Editing a minibinder against a YhcH/YjgK/YiaL family protein

The target is a YhcH/YjgK/YiaL family protein from Bacillales, or possibly one domain of it. The site is a stretch of beta strands and neighboring loops, where nonpolar side chains sit among polar and charged ones.

Target sequence: MIYDKITNAGLYAFPNVRLMKAVADMSHNLHGEAAETNDFKKNSLLFTTVPKGEKRFEAHRKFIDIHVVLEGREYVEVSDVERLSDLTEYDPEHDIQFGDASAGHAFKGYLEPGYFLICFPEDTHLVGAHEQSEQTVRKIVYKIEA

Starting minibinder, 81 residues: GRIRRLKMTPDEYNQLVSAAMMRLVDRLRALGFTFDAAAKIVLQAYEEEGAAEIVAASGIADSMTEVYNPETDEYDVTLEN

Here is the predicted structure of the unmutated complex.
């Protein structure tokens, strides 16, 4: 996983050209319209968070995610997909599977405006949550074929 | 009026609804509401009235109808202006 300030995005170089184009869009066109190109999908979300105990970790096999909060804040946890247990069957149409992660191995915190979080397929993540108080969140998610 | 008939994946349909909600949030913010207040108003309206009302209120279209097809996992969407 990569968590950093958007202003530091130019420090990263990836072999995946589509990922580099998504990172460039995040740096130069973040507030632009939601879109799907040959290189990536850019999805805009507006939602109210739920208590973290109501969420499970999700994993993807086909896509890399970039998560960027524009307004509000979102509690997130990231762990290694190898540590997931009690797995649901993988849904290839939605590229998703759910499970529980072992305690003590997750990176935990709040994703806030000005930062990005990249989750590669090995980076299982719990998102859309809060610890104590409900948050309203405006968010961009980039989806990039791994 | 103009009629557009579209087949949308669930992701495309959700993005249409999200765009409508964001237009409404932005209008409320231009009227002086905070983001939190505007977002709560719009999300509550979406929960109570549904996607068609949100799309119409946003100005994306005068009306929308949608039918989910479980055999294809697609929405048949009609927009009228």
């Amino acid at each position: 996983m990569i968590y950093d300030k958007i202003t530091n995005a130019g420090l990263y170089a990836f072999p995946n050209v589509r990922l580099m184009k998504a990172v460039a869009d995040m740096s130069h066109n973040l507030h632009g319209e939601a879109a799907e190109t040959n290189d990536f999908k850019k999805n805009s979300l507006l939602f109210t968070t739920v208590p973290k105990g109501e969420k499970r970790f999700e994993a993807h096999r086909k896509f890399i995610d970039i998560h960027v909060v524009l307004e509000g804040r979102e509690y997130v946890e990231v762990s290694d997909v190898e540590r997931l247990s009690d797995l649901t069957e993988y849904d290839p149409e939605h590229d998703i599977q759910f499970g529980d992660a072992s305690a003590g191995h997750a990176f935990k915190g709040y994703l806030e405006p000005g930062y990005f979080l990249i989750c590669f397929p090995e980076d299982t993540h719990l998102v859309g949550a809060h610890e104590q108080s409900e948050q309203t969140v405006r968010k961009i998610v980039y989806k990039i074929e791994a | 009026g103009r009629i557009r008939r579209l087949k949308m994946t669930p992701d495309e349909y959700n993005q249409l609804v999200s765009a409508a909600m964001m237009r409404l949030v932005d209008r409320l913010r231009a009227l002086g509401f905070t983001f939190d207040a505007a977002a709560k108003i719009v999300l509550q309206a979406y929960e109570e009235e549904g996607a068609a009302e949100i799309v119409a209120a946003s100005g994306i279209a005068d009306s929308m109808t949608e039918v989910y097809n479980p055999e294809t996992d697609e929405y048949d969407v009609t927009l009228e202006n």

The binder's first helix lies along target residues Lys41 to Leu46 and reaches Arg138 and Glu71. Its second helix covers target Leu46, Phe47 and the strand from Thr136 to Arg138. All structures and binding effects here are computed, and none has been tested by experiment. Each variant is made from the current lead, the best design so far, and compared with it.

The first variant combines Met22→Arg, Asp26→Thr, Leu43→Phe and Asp73→Glu. In the starting binder, Met22 rests against target Ser44, Leu45, Leu46 and Arg138, Asp26 forms a salt bridge with Arg138, Leu43 touches Leu46 and Phe47, and Asp73 sits near Glu93. Predicted affinity decreases sharply, and the binder has no reliable modeled position. Putting a positive charge beside Arg138 while removing its acidic partner may be responsible, but the four edits cannot be separated.

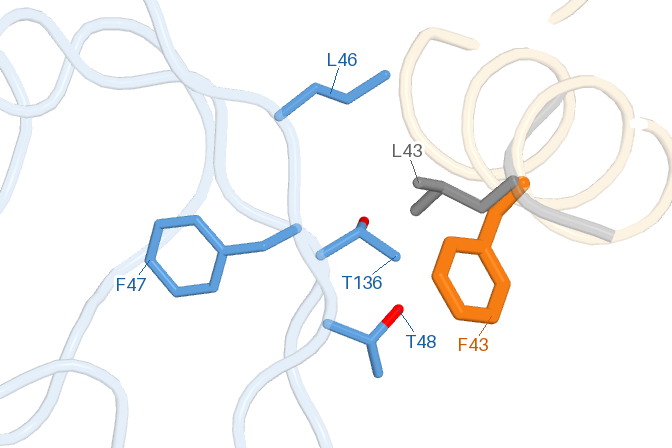
Leu43→Phe, overlaid on the earlier pose, with the old side chain in gray, the new one in orange and target Leu46, Phe47, Thr48 and Thr136 in blue. Each close-up shows one of several predicted models, with close polar atoms joined by dashes; a bond that most other predictions lack is treated as absent in the text.

Gln15→Tyr changes a first-helix residue that touches target Asn43 and hydrogen bonds to the backbone of Ser44. This variant is predicted to bind worse, and its placement is uncertain. A rigid ring probably cannot reproduce the amide's bond to the strand.

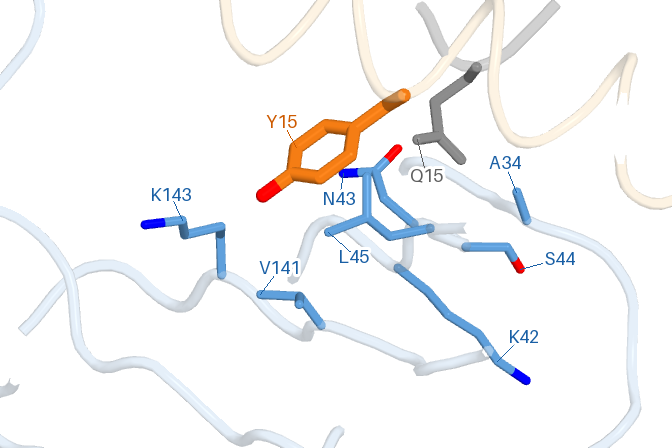
Gln15→Tyr beside target Ala34, Lys42, Asn43 and Ser44.

On the second helix, Phe35→His replaces a ring nestled among target Leu46, Glu71, Thr136, Val137 and Arg138. Computed binding goes down steeply, with no dependable pose. Histidine is smaller and more polar, and likely a poor match for the carbon surfaces these residues present.

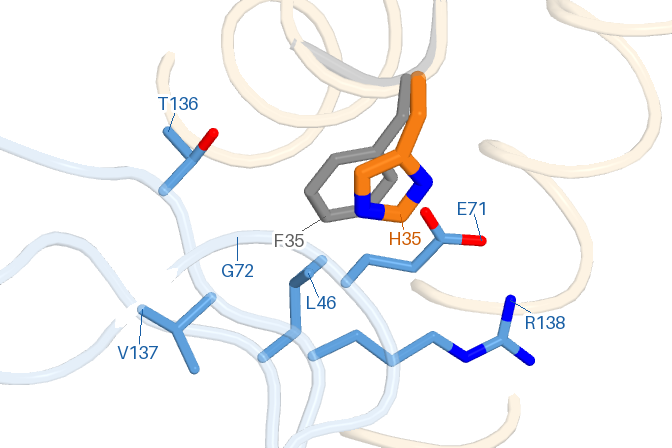
Phe35→His, overlaid on the earlier pose, among target Leu46, Glu71, Thr136 and Arg138.

Met22→Ala, Val25→Glu, Arg29→Val and Leu43→Tyr come together. Binder Met22 and Leu43 both lean on target Leu46, Val25 grazes it, and Arg29 pairs with target Glu71. The set is predicted to be very damaging. No clear bound arrangement emerges, though lost packing, a lost salt bridge and a new charge near Leu46 could all contribute.

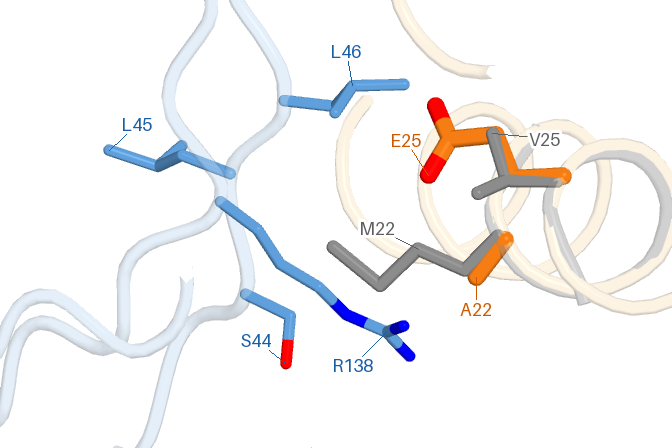
Met22→Ala and Val25→Glu, overlaid on the earlier pose, with target Ser44, Leu45, Leu46 and Arg138.

Phe35→Leu puts a branched side chain in place of the ring between target Leu46 and Arg138. It is expected to hurt badly, and the binder cannot be placed with confidence. Leucine is nonpolar too, so hydrophobicity alone seems insufficient here.

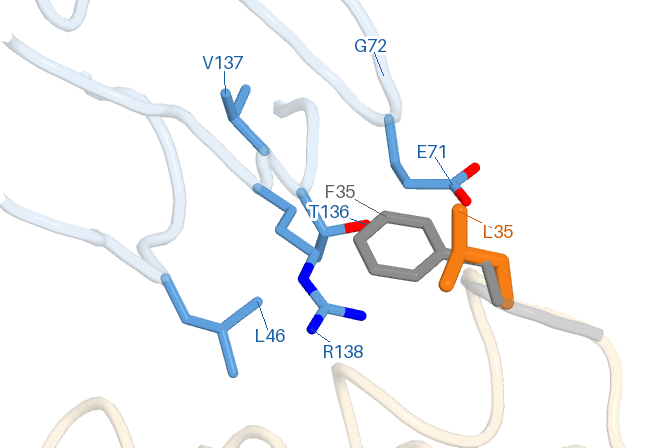
Phe35→Leu, overlaid on the earlier pose, with target Leu46, Glu71, Val137 and Arg138.

Leu43→Tyr now appears alone, where the second helix meets target Leu46 and Phe47. Predicted affinity decreases. The new contacts are uncertain, but a larger ring tipped with a hydroxyl may fit this nonpolar spot poorly.

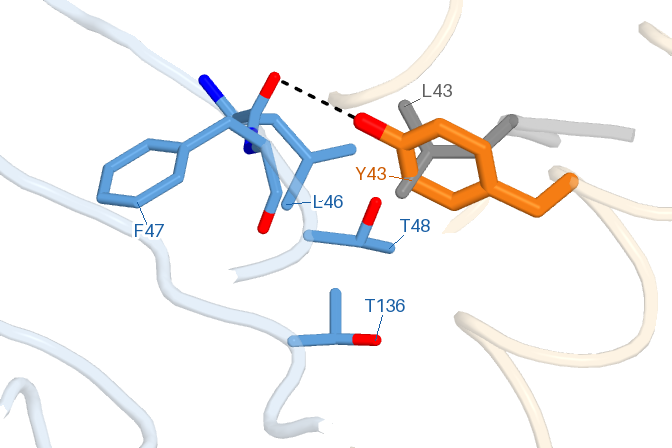
Leu43→Tyr near target Leu46, Phe47, Thr48 and Thr136.

Phe35→Met offers a flexible nonpolar chain to the patch around target Leu46 and Val137. The variant is predicted to bind far worse and has no trustworthy pose. Taken with histidine and leucine, this suggests that the patch needs a side chain that is broad, flat and nonpolar all at once.

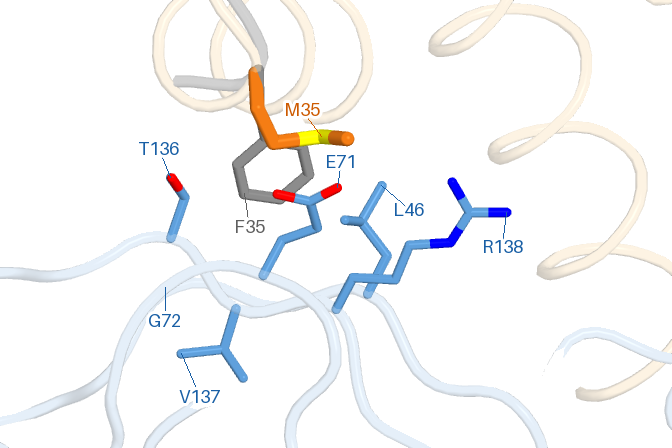
Phe35→Met, overlaid on the earlier pose, with target Leu46, Thr136, Val137 and Arg138.

Asp26→Trp replaces the first-helix acid that pairs with target Arg138. Computed binding goes down a long way, leaving the pose unresolved. Tryptophan can stack against arginine, but here its bulk, the missing charge or both apparently outweigh that possibility.

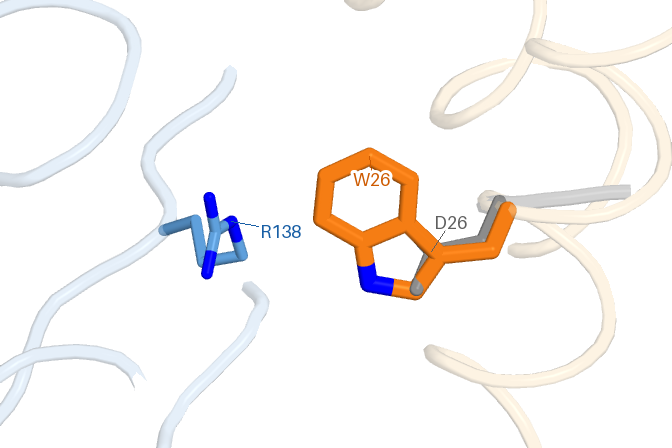
Asp26→Trp next to target Arg138.

Asp36→Tyr alters a second-helix residue that hydrogen bonds to target Thr136. Predicted affinity increases greatly, and this variant becomes the current lead. The tyrosine lies against Thr136 and hydrogen bonds to target Glu134, while binder Gln15 gains contact with target Ala34. The ring probably adds packing while preserving a polar link, and removing an acid near Glu134 may also help.

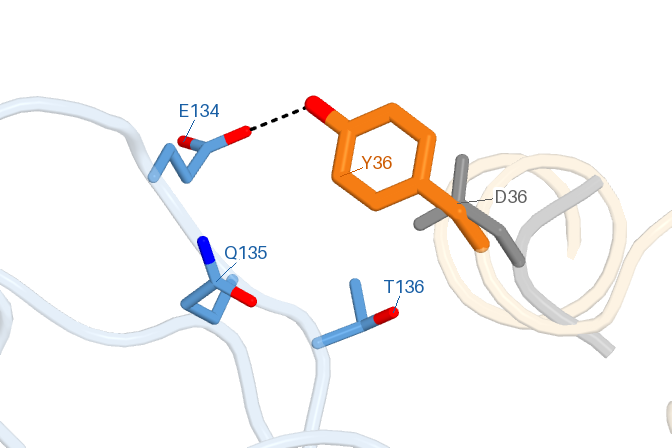
Asp36→Tyr with target Glu134, Gln135 and Thr136.

On the binder's third strand, Asp73→Thr replaces an acid lying near target Glu93. The edit is predicted to be tolerated, with essentially no change, and is not carried forward. Threonine makes no lasting contact with the target, and the original repulsion presumably costs little.

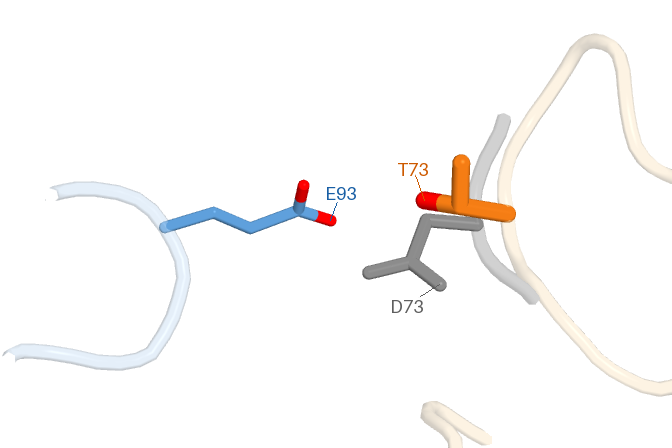
Asp73→Thr and target Glu93.

Gln15→Asn shortens the amide that touches target Ala34 and Asn43 and bonds to the Ser44 backbone. It is predicted to bind better, and joins Tyr36 in the current lead. Asparagine keeps the Ala34 contact and hydrogen bonds to Asn43 and the backbones of Lys42 and Ser44, so its reach seems to suit this strand. Elsewhere, binder Asp11 engages Asn43 and Ser18 settles against Ser44, while Met22 leaves Ser44 and Leu45, and Asp26 loses its bridge to Arg138.

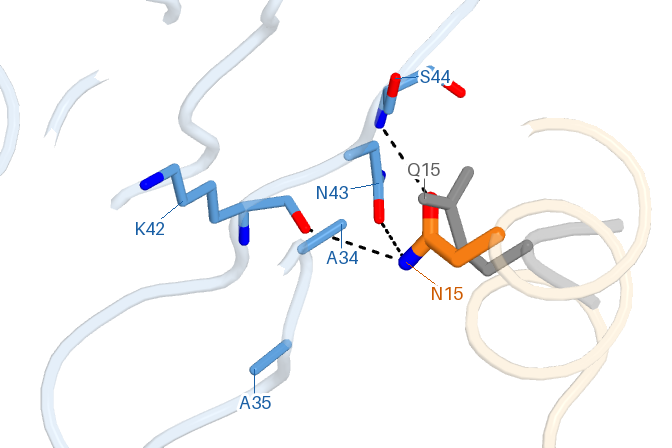
Gln15→Asn with target Ala34, Lys42, Asn43 and Ser44.

Phe35→His returns on this new background, where the ring still touches target Leu46, Glu71 and Thr136 through Arg138. It is again predicted to be severely damaging, with no settled pose. The gains elsewhere apparently cannot make up for losing phenylalanine.

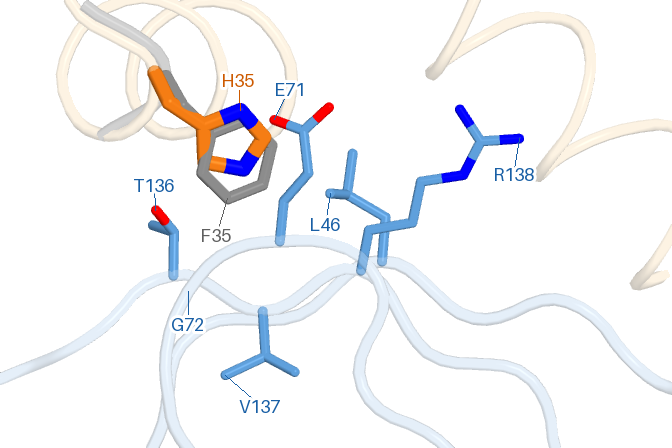
Phe35→His, overlaid on the earlier pose, beside target Leu46, Glu71, Val137 and Arg138.

The next variant carries Ser18→Asn, Ala19→Lys, Met21→Lys and Ala39→Thr. On the first helix, Ser18 touches target Ser44 and bonds to its backbone, Ala19 has no regular partner, and Met21 rests on target Leu46. On the second, Ala39 touches target Thr136. The combination is predicted to be advantageous, and all four edits enter the current lead.

Asn18 keeps the backbone bond, Lys19 forms a salt bridge with target Glu33, and Thr39 reaches both Leu46 and Thr136. Lys21 only brushes Leu46, and binder Leu43 loses touch with it. Target Glu36 gains a hydrogen bond from binder Thr9 and contact with Glu12, but also has binder Asp11's negative charge nearby. The new salt bridge and threonine's packing are plausible contributors, though no edit is isolated.

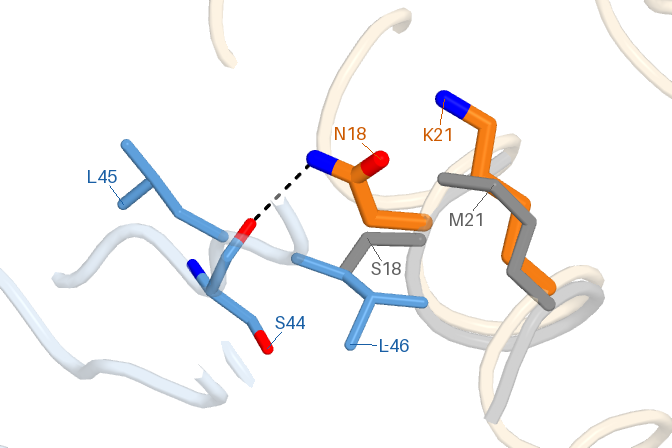
Ser18→Asn and Met21→Lys along target Ser44, Leu45 and Leu46.

Val25→Leu enlarges a first-helix residue that only skims target Leu46. Computed binding goes down sharply. Leucine does pack against Leu46 and Arg138, and binder Leu43 regains Leu46, but binder Thr9 loses its bond to Glu36 and Asp11 lets go of Asn43. The extra bulk may shift the helix, tightening one end at the other's expense.

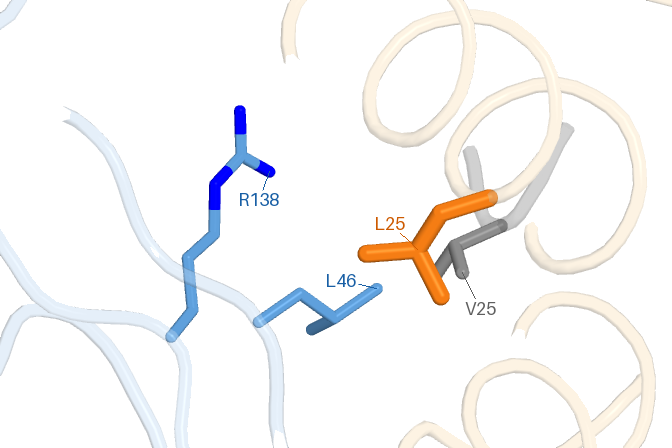
Val25→Leu with target Leu46 and Arg138.

Lys40→Glu reverses a second-helix charge that, in the current lead, pairs with target Glu134 and lies against Thr136. The variant is predicted to bind much worse. Two acids now face each other, which makes repulsion in place of attraction the likely cause. Binder Tyr36 also loses contact with target Gln135, as does Glu12 with target Glu36.

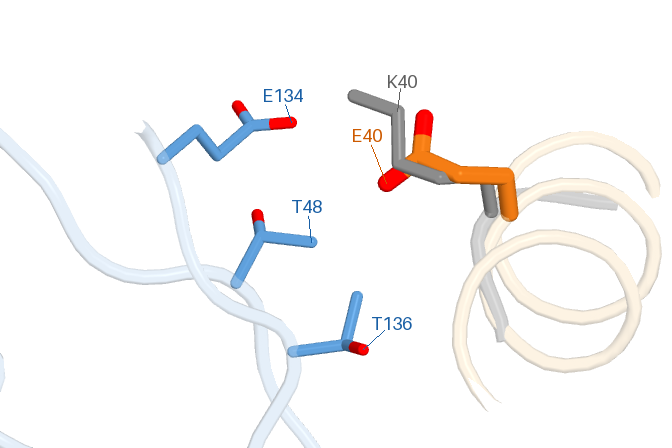
Lys40→Glu near target Thr48, Glu134 and Thr136.

Thr9→Ser, Asp11→Glu, Phe35→Leu and Tyr36→Gln span the interface. Binder Thr9, in a loop, bonds to target Glu36, Asp11 bonds to Asn43, Phe35 sits between Leu46 and Arg138, and Tyr36 covers Glu134 through Thr136. Predicted affinity decreases greatly. Glu11 keeps the Asn43 bond and pairs with target Lys41, but Ser9 and Gln36 hardly reach the target, and Leu35 retains only Glu71 and Thr136. Binder Lys40 and Leu43 lose packing too, and Arg29 ends up near the like-charged target Arg138. Losing both rings probably matters, in line with the earlier single edits at those positions.

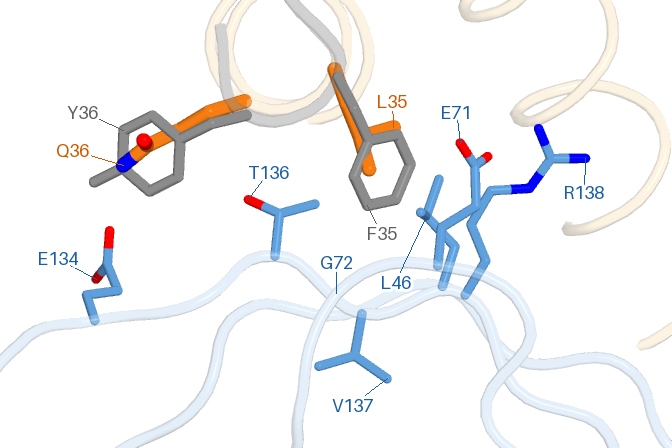
Phe35→Leu and Tyr36→Gln with target Leu46, Glu71, Glu134, Thr136 and Arg138.

Asp11→Leu replaces an acid early in the first helix that bonds to target Asn43 while sitting near Glu36. This edit is expected to hurt. Leucine touches target Ala35, Glu36, Lys41 and Asn43, but its side chain cannot hydrogen bond. Binder Asn15 also loses its bond to Asn43, and Glu12 parts from Glu36. The polar network appears to be worth more than the added packing.

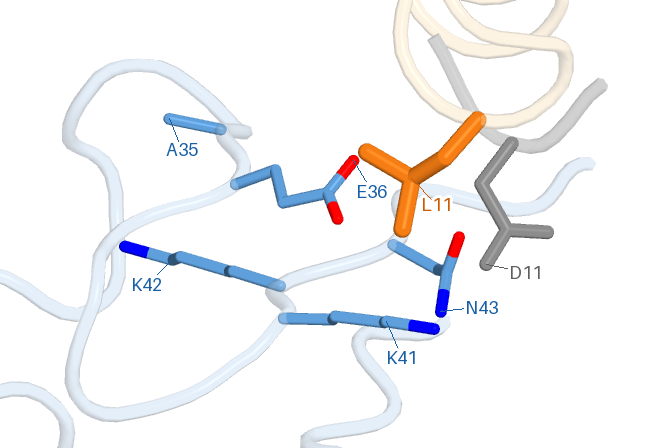
Asp11→Leu among target Ala35, Glu36, Lys41 and Asn43.

Another variant joins Asp11→Arg, Met22→Ser, Arg29→Ser and Tyr36→Phe. Beforehand, binder Asp11 bonds to target Asn43, Met22 lies on Leu46 and Arg138, Arg29 pairs with Glu71, and Tyr36 bonds to Glu134. Computed binding goes down heavily. Arg11 pairs with target Glu36 and bonds to Asn43 but sits near the positive Lys41, and binder Asn15 loses its Asn43 bond. Ser22 trades packing for a hydrogen bond to Arg138, Ser29 has no stable partner, and Phe36 keeps its packing without the Glu134 bond. Binder Phe35 adds contact with target Gly72, but together the losses seem to outweigh the gains.

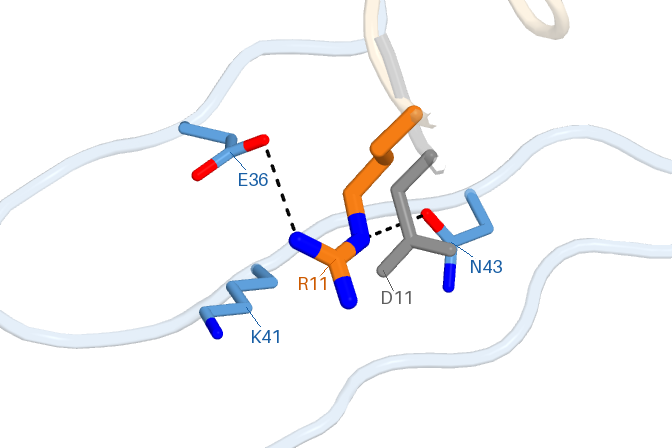
Asp11→Arg with target Glu36, Lys41 and Asn43.

Asn15→Asp, Asp26→Tyr, Tyr36→Phe and Leu43→Phe alter both helices. In the current lead, Asn15 bonds to target Lys42 through Ser44, Asp26 is again paired with Arg138, Tyr36 bonds to Glu134, and Leu43 touches Phe47. The variant is predicted to bind far worse, and its position on the target is unclear. Aspartate cannot donate hydrogen bonds as asparagine does, and an aromatic residue at position 26 has already fared poorly alone, but the blame cannot be divided.

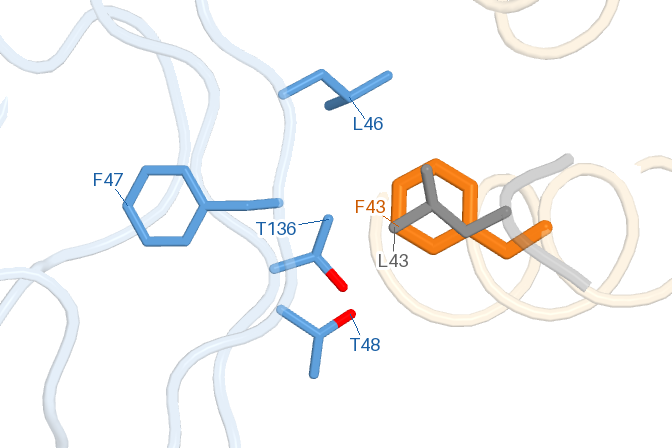
Leu43→Phe beside target Leu46, Phe47, Thr48 and Thr136.

The best design overall carries Gln15→Asn, Ser18→Asn, Ala19→Lys, Met21→Lys, Asp36→Tyr and Ala39→Thr. It is predicted to bind far better than the starting design, and its interface is modeled with confidence.

Final sequence: GRIRRLKMTPDEYNNLVNKAKMRLVDRLRALGFTFYAATKIVLQAYEEEGAAEIVAASGIADSMTEVYNPETDEYDVTLEN

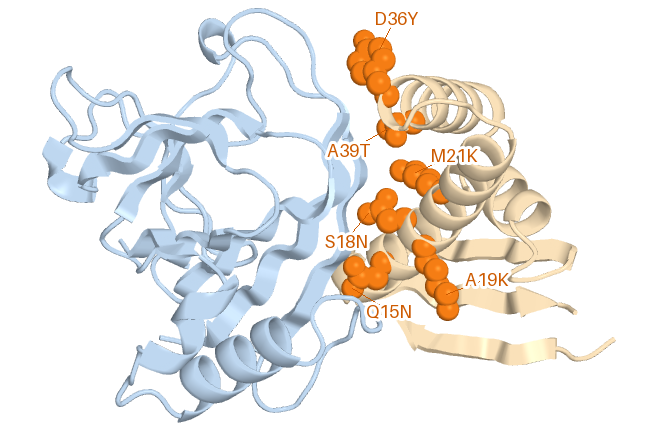
The final complex, with the target in pale blue, the binder in pale orange and the side chains that differ from the start as orange spheres.

Against this target, the predictions favor a pair of aromatic residues on the binder's second helix. Phe35 fills the patch between target Leu46 and Arg138, where histidine, leucine and methionine all fall well short. Tyr36 supplies packing on Thr136 and a hydrogen bond to Glu134. Around them, the favored design keeps nonpolar Met22 and Leu43 against target Leu46 and Phe47, with a compact valine at position 25.

Along target Lys42 to Ser44, the predictions favor short hydrogen-bonding side chains, notably binder Asn15 and Asp11. They also favor complementary charges, most clearly binder Lys40 opposite target Glu134, and probably Asp26 opposite Arg138. Support for Arg29 opposite Glu71 and Lys19 opposite Glu33 comes only from combined edits. The changes to avoid are an acid at position 40, large rings at 15, 26 or 43, and extra nonpolar contact that comes at the cost of the hydrogen bonds around target Asn43.